Designing a minibinder against a DRTGG domain-containing protein

The target, a DRTGG domain-containing protein from the PVC group of bacteria: MTINDVAQILDGTVCYAGEGPGRPVRHVVASDLMSDVLLVDADDMLLITSLASDQVLRTAQIVGAMGVVVANGKPLPSTMAGIARSLGIPLVTVPLAKYECCVRVHAARAEEQRGGAA

The starting binder, a 91-residue miniprotein: GKSKFTLELEAFVDETVASLYKDGGKDEKLRDRLISFLEKAMADPSLTKKERFVAKVMKKIANFIYGNEVLTADDIEFAKDAMLAVLAYLN

The site is largely helical. It offers the hydrophobic target residues Leu38, Leu39 and Ile62, along with Gln55, Arg58 and, on a loop, Asp41. From the binder's third helix, Phe53 lies against Leu39 and Asp41, Lys56 forms a salt bridge with Asp41, Val57 meets Leu38, Lys60 meets Ile62, and Phe64 covers Arg58 and Ile62. From its fourth helix, Asp75 pairs with Arg58, Phe78 rests on Gln55, Arg58 and Ile62, and Val86 and Tyr89 contact Leu39.

All structures and binding effects here are computed, not measured. Each design is compared with the baseline, the best design so far, and its edits are carried forward only where stated.

Design 1. Is the A82S variant worth pursuing for binding?

Prediction: Not for binding, which stays about the same. Ala82, on the binder's fourth helix, only grazes the target's Leu38, and serine does likewise. The added hydroxyl finds no partner on the target.

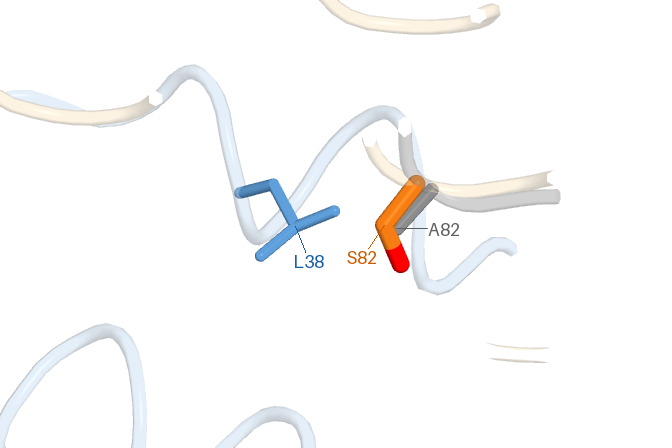
A82S beside the target's Leu38, with the old side chain gray, the new one orange and target residues blue. Here and below, any dashes link polar atoms that lie close in one sampled model; the text follows the consensus of the predictions, so the two can differ.

Design 2. Assume K60L is introduced. Does binding drop?

Prediction: No, it stays roughly level. Lys60 rests against the target's Ile62, whereas leucine only brushes it. A hydrophobic side chain looks like a natural partner for isoleucine, but this one makes no closer contact.

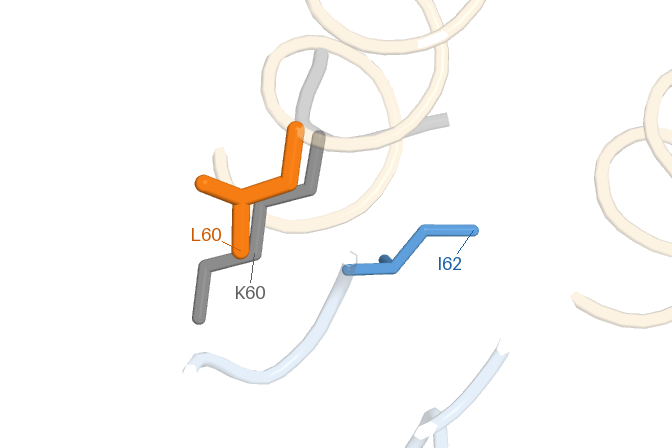
K60L and the target's Ile62.

Design 3. What would you expect if F64Y and L87A were applied together?

Prediction: Expect stronger binding. Tyr64 keeps the aromatic ring over the target's Arg58 and Ile62 and adds a hydroxyl, which may suit the polar edge of that patch. Binder position 87, in the fourth helix, has no lasting target contact as leucine or alanine, though neighbouring Val86 now also reaches the target's Leu38. Neither edit can be credited alone, and both enter the baseline.

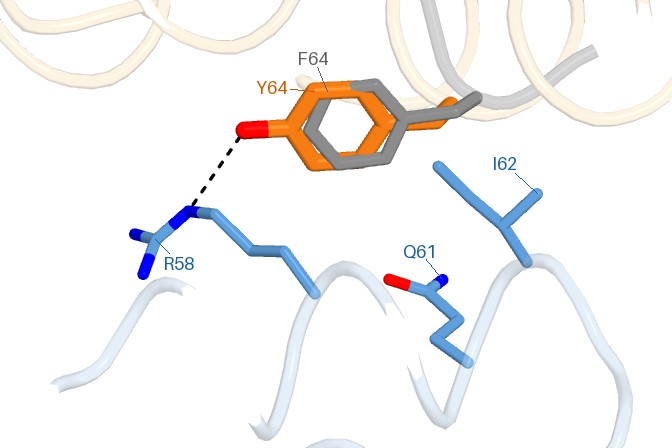
F64Y with the target's Arg58, Gln61 and Ile62.

Design 4. How does A85Y alter the way the binder recognises the target?

Prediction: Recognition is essentially unchanged. Ala85, in the fourth helix, just reaches the target's Ser35. Tyrosine lies against Ser35 and Leu39 and hydrogen-bonds to Asp36. Meanwhile, the binder's Tyr64 trades its contact with the target's Arg58 for one with Gln61. More contact at one position need not improve the whole interface.

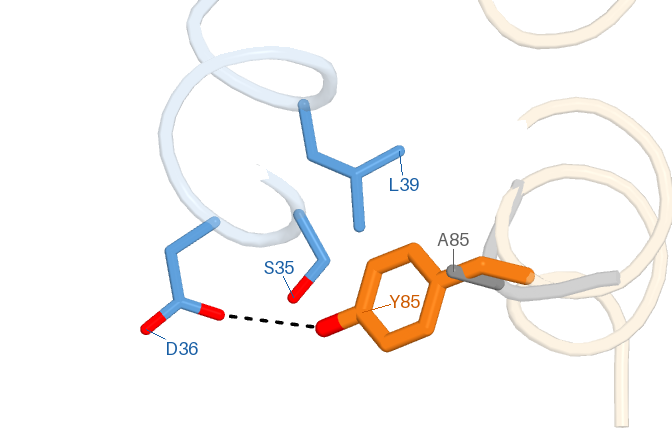
A85Y with the target's Ser35, Asp36 and Leu39.

Design 5. If the baseline acquires G25A, D75E and A85S, which way does binding move?

Prediction: Upward, most likely. Asp75's salt bridge with the target's Arg58 gives way to packing by the longer Glu75. Ser85 skims the target's Ser35 as alanine did, and binder loop position 25 stays out of contact. The binder's Tyr64 adds a contact with the target's Gln61. That broader coverage may help, but the edits cannot be separated. All three join the baseline.

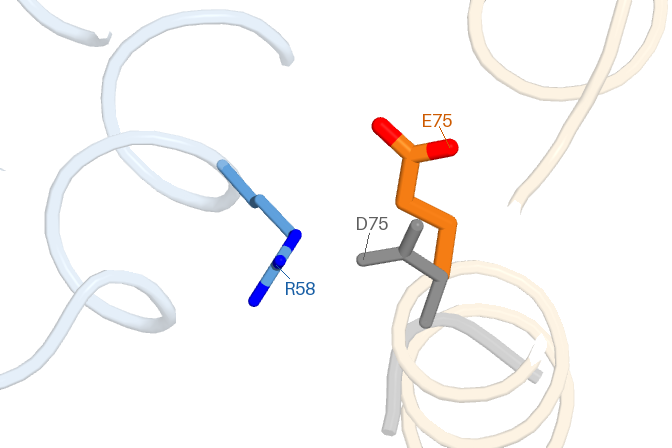
D75E and the target's Arg58.

Design 6. Consider G67D, D74E and A82S for the binder. Are they worth it?

Prediction: Probably not, as binding falls sharply. Position 67, in the third helix, has no stable target contact either way. In the fourth helix, position 74 shifts its glancing contact from the target's Arg58 to Gln55, and Ser82 still grazes Leu38. The binder's Glu75 even gains a salt bridge with Arg58, so the contacts do not explain the loss. A82S was neutral earlier, which casts suspicion on the other two edits.

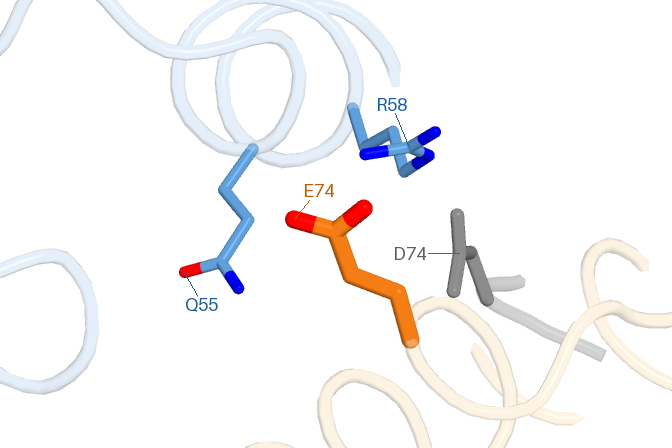
D74E with the target's Gln55 and Arg58.

Design 7. Is the variant with D32K and I35Y worth pursuing?

Prediction: Not for binding, which hardly moves. Both positions lie in the binder's second helix and make no lasting target contact before or after. That is probably why a charge reversal and a new aromatic ring matter so little.

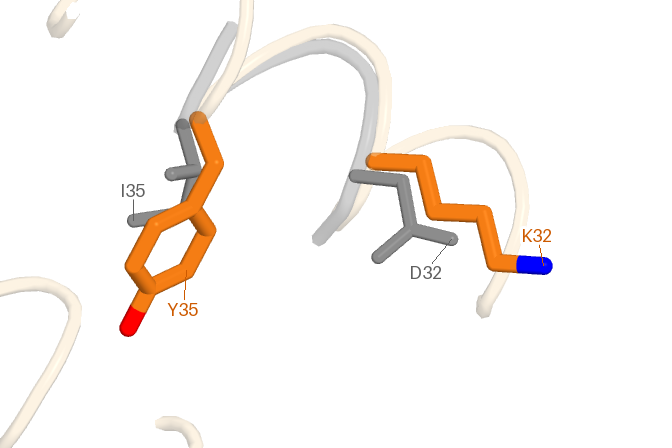
D32K and I35Y, with no target residue close enough to be drawn.

Design 8. Suppose the baseline takes K60Q. Does binding drop?

Prediction: Yes, it drops. In this baseline, Lys60 only brushes the target's Ile62 and Val63. Glutamine sits more firmly on Ile62, but the binder's Tyr64, one helical turn away, loses the target's Gln61. The cost may lie in that disturbance of a neighbour.

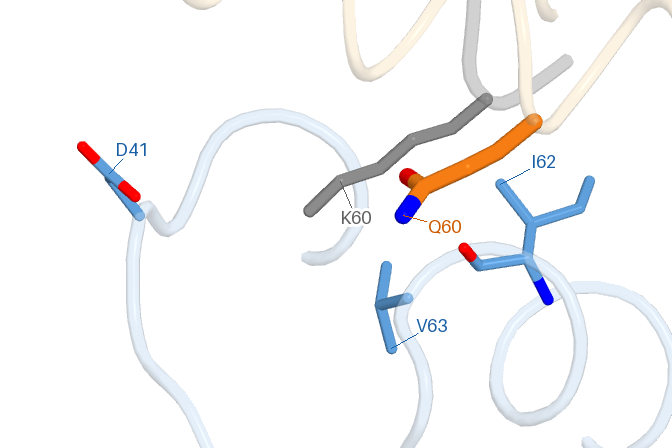
K60Q with the target's Asp41, Ile62 and Val63.

Design 9. What would you expect from K60L together with E75L?

Prediction: Expect much weaker binding. Leu60 keeps a faint contact with the target's Ile62 but none with Val63, and Leu75 scarcely reaches Arg58, against which Glu75 had packed. K60L was neutral in the starting binder, so removing the acidic side chain beside a positive arginine is the likelier cause, although E75L is not tested alone.

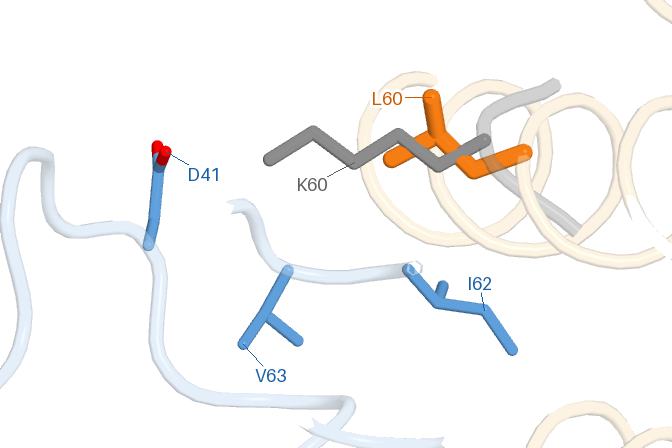
K60L with the target's Asp41, Ile62 and Val63.

Design 10. How do K56H, K60W and D74Q together alter recognition of the target?

Prediction: Recognition worsens greatly. The edits replace the lysine that pairs with the target's Asp41, put a bulky ring where Lys60 skims Ile62 and Val63, and remove a negative charge near Arg58. Any of these could hurt, but the modelled complex is too uncertain for the new contacts to be read.

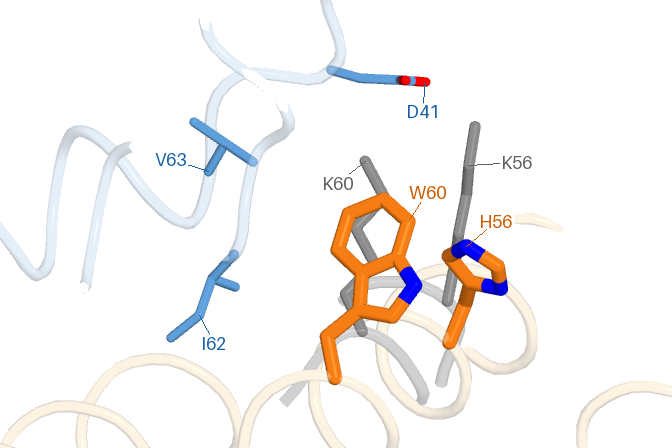
K60W and K56H with the target's Asp41, Ile62 and Val63.

Design 11. If the baseline acquires L71S, which way does binding move?

Prediction: Upward, most likely. Position 71 lies in the loop between the binder's third and fourth helices, and neither residue holds a contact with the target. However, the binder's nearby Asn68 gains a hydrogen bond to the target's Gln61. A small polar residue may let the loop and helix end settle differently, an indirect benefit. L71S enters the baseline.

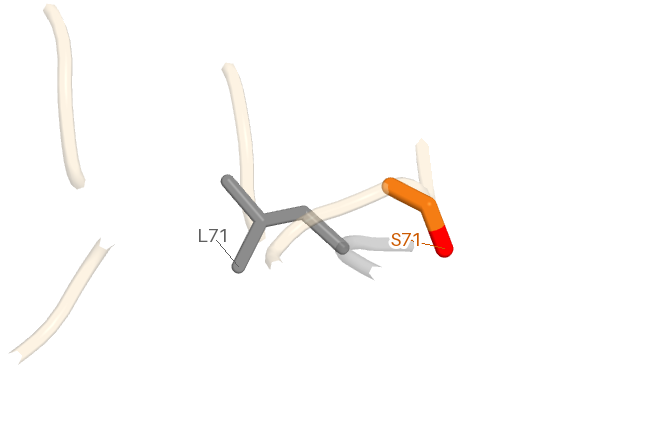
L71S, with no target residue near enough to be drawn.

Design 12. Consider F53A, Y64H and Y89W. Are they worth making?

Prediction: Probably not, since binding falls steeply. Ala53 gives up the contacts Phe53 made with the target's Leu39 and Asp41. His64 stays on Arg58 and Ile62 and hydrogen-bonds to Gln61, where tyrosine had packed. Trp89 stays on Leu39, which gains the binder's Val57 but loses Val86. Poorer burial of Leu39 is a plausible cause, though no edit is isolated.

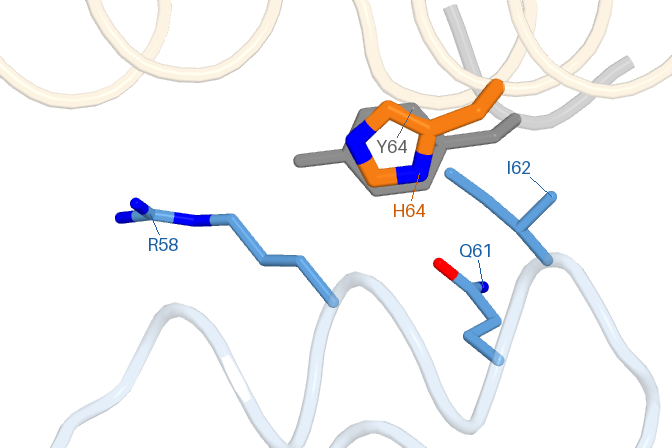
Y64H with the target's Arg58, Gln61 and Ile62.

Design 13. Is the variant with F53I, N68F and F78M worth pursuing?

Prediction: No, it binds far worse. Ile53 hardly reaches the target's Leu39 and leaves Asp41. Phe68 lies against Gln61 but cannot make asparagine's hydrogen bond. Met78 keeps Arg58 and Ile62 but loses Gln55. The binder's Lys56 sits closer against the target's Asp41, while its Ile61 loses the target's Ile62. The replacements are all hydrophobic, so shape and polar pairing seem to matter too.

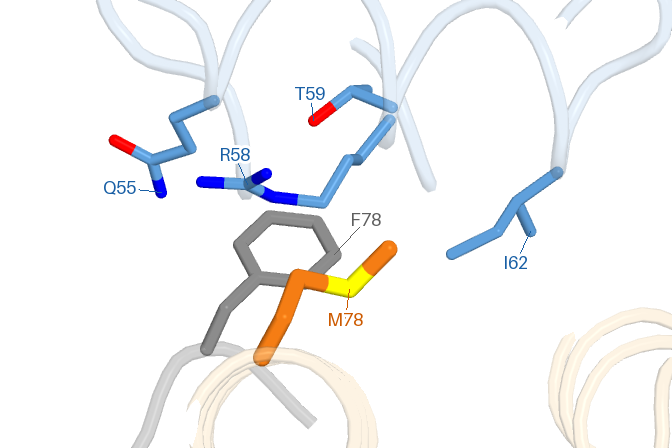
F78M with the target's Gln55, Arg58, Thr59 and Ile62.

Design 14. Assume Y89L is introduced. Does binding drop?

Prediction: Yes, it drops. Leu89, near the end of the fourth helix, still meets the target's Leu39, but the binder's Val86 no longer does. Tyrosine may hold this cluster in an arrangement that leucine cannot.

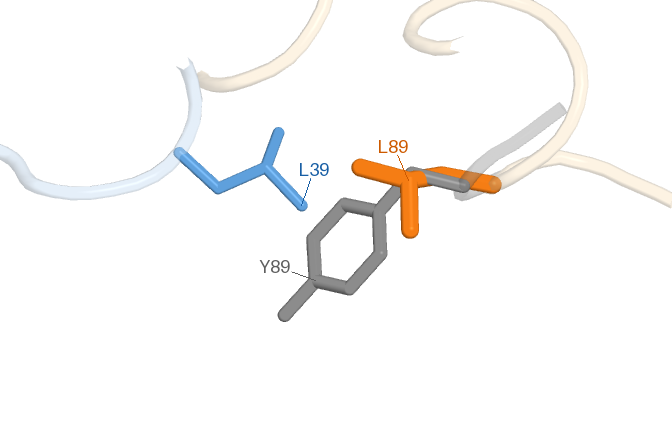
Y89L and the target's Leu39.

Design 15. What would you expect if K56N, D74T and Y89L were combined?

Prediction: Expect much weaker binding. Leu89 again stays on the target's Leu39 while the binder's Val86 slips off it. Thr74 grazes the target's Arg58 as aspartate did, and the short, neutral Asn56 loses the salt bridge with Asp41. The fall exceeds that for Y89L alone, plausibly because of the missing bridge, though D74T may contribute.

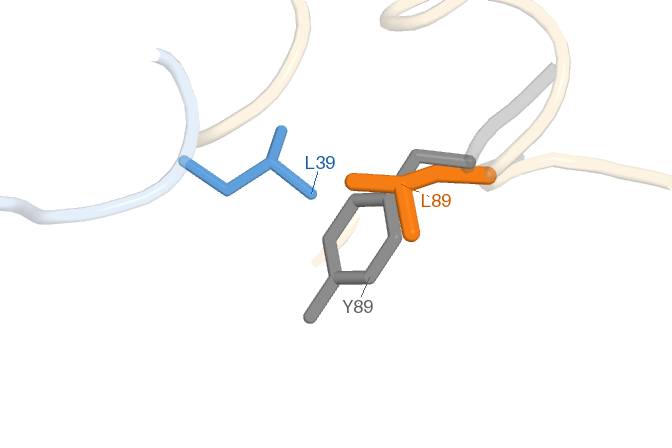
Y89L beside the target's Leu39.

Design 16. How do F53A, K56R and N68D together alter recognition?

Prediction: Recognition worsens sharply. Arg56 keeps the salt bridge with the target's Asp41 and also packs against it, and Asp68 keeps the hydrogen bond to Gln61. Ala53, however, loses Leu39 and Asp41, and the binder's Val57 again replaces Val86 on Leu39. With the polar links preserved, the missing phenylalanine ring is the leading suspect, without being proven responsible.

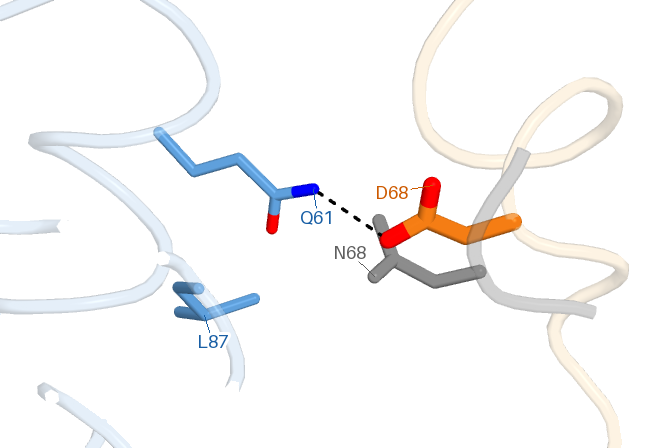
N68D with the target's Gln61 and Leu87.

Design 17. If the baseline acquires A82R and Y89F, which way does binding move?

Prediction: Far downward, most likely. Arg82 presses on the target's Leu38, which alanine only grazed, placing a large charged group by a hydrophobic residue. Phe89 remains on Leu39, but the binder's Val86 loses that contact. Crowding at position 82, the missing hydroxyl at 89, or both could be responsible.

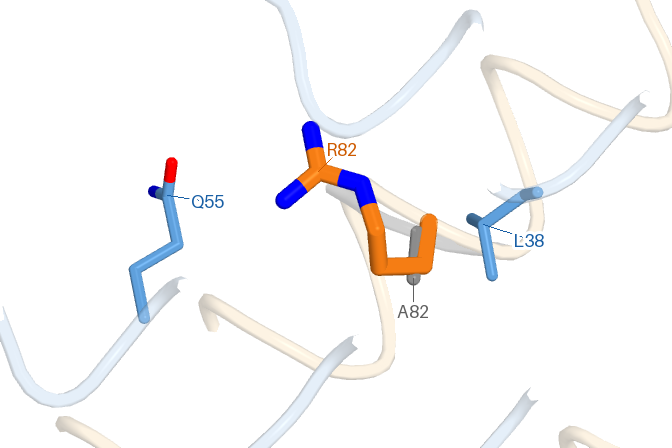
A82R with the target's Leu38 and Gln55.

Design 18. Consider K60E for the binder. Is it worth it?

Prediction: Probably not, as binding falls. Glutamate brushes the target's Ile62 just as lysine does, but the binder's Val57 loses the target's Leu38. Charge alone is an incomplete explanation, since neutral glutamine also hurt while neutral leucine was tolerated in the starting binder. Both unfavourable single edits here disturb a neighbour's contact.

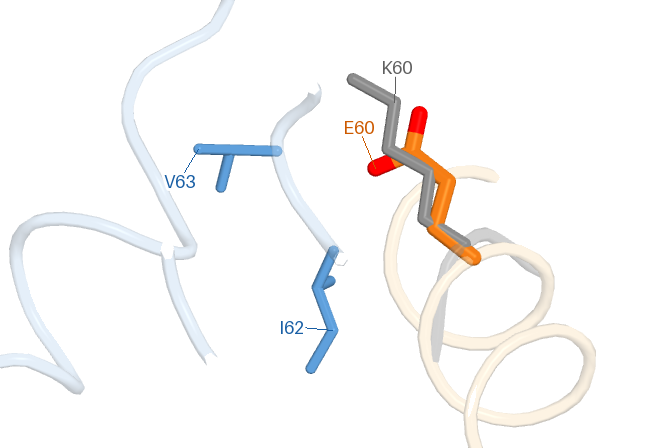
K60E with the target's Ile62 and Val63.

Design 19. Is the K56P variant worth pursuing for binding?

Prediction: No, it binds far worse. Proline removes the salt bridge with the target's Asp41, and the binder's adjacent Val57 loses Leu38. Proline also lacks the backbone hydrogen that a helix relies on, so the loss may reflect a distorted third helix as well as the missing charge.

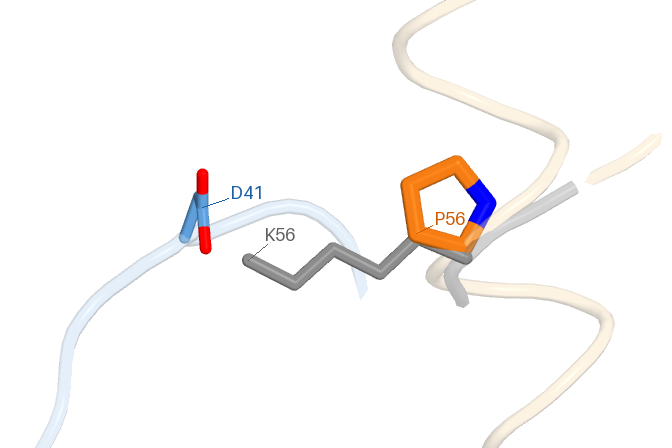
K56P and the target's Asp41.

The best design overall is design 11, which carries G25A, F64Y, L71S, D75E, A85S and L87A. It has a confidently modelled interface and is predicted to bind far better than the starting binder.

Its sequence: GKSKFTLELEAFVDETVASLYKDGAKDEKLRDRLISFLEKAMADPSLTKKERFVAKVMKKIANYIYGNEVSTADEIEFAKDAMLSVAAYLN

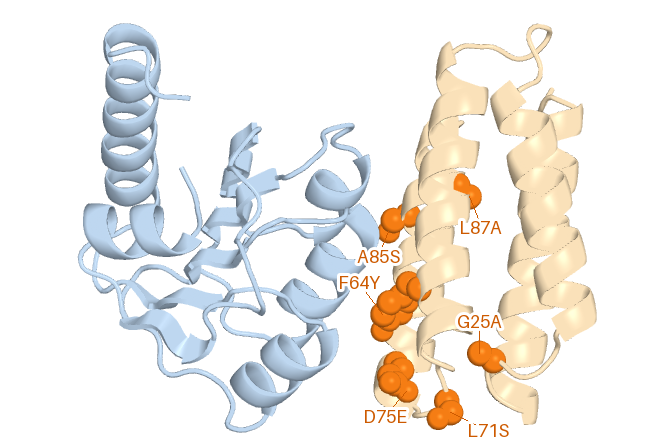
The whole final complex, with the target pale blue, the binder pale orange and the side chains that differ from the start as orange spheres.

Against this target, the predictions favor hydrophobic cover for two patches, with polar partners at their edges. The binder's Phe53, Val57, Val86 and Tyr89 cover the target's Leu38 and Leu39, while its Ile61, Tyr64 and Phe78 cover the area around the target's Ile62 and Arg58. Aromatic rings are favored at binder positions 53, 64, 78 and 89, although much of that evidence comes from combined edits. At the edges, the predictions favor a long positive side chain at 56 for the target's Asp41 and a hydrogen-bonding one at 68 for Gln61, supported by serine at 71. An acidic residue at 75 also appears preferable, even without a persistent salt bridge.

The predictions argue against proline at binder position 56, glutamine or glutamate at 60, and leucine at 89. Less certainly, they disfavor shrinking Phe53 or putting a large charged residue at 82. Extra contact alone, as with tyrosine at 85, brings no predicted gain, so each edit should also be judged by what happens to its neighbours.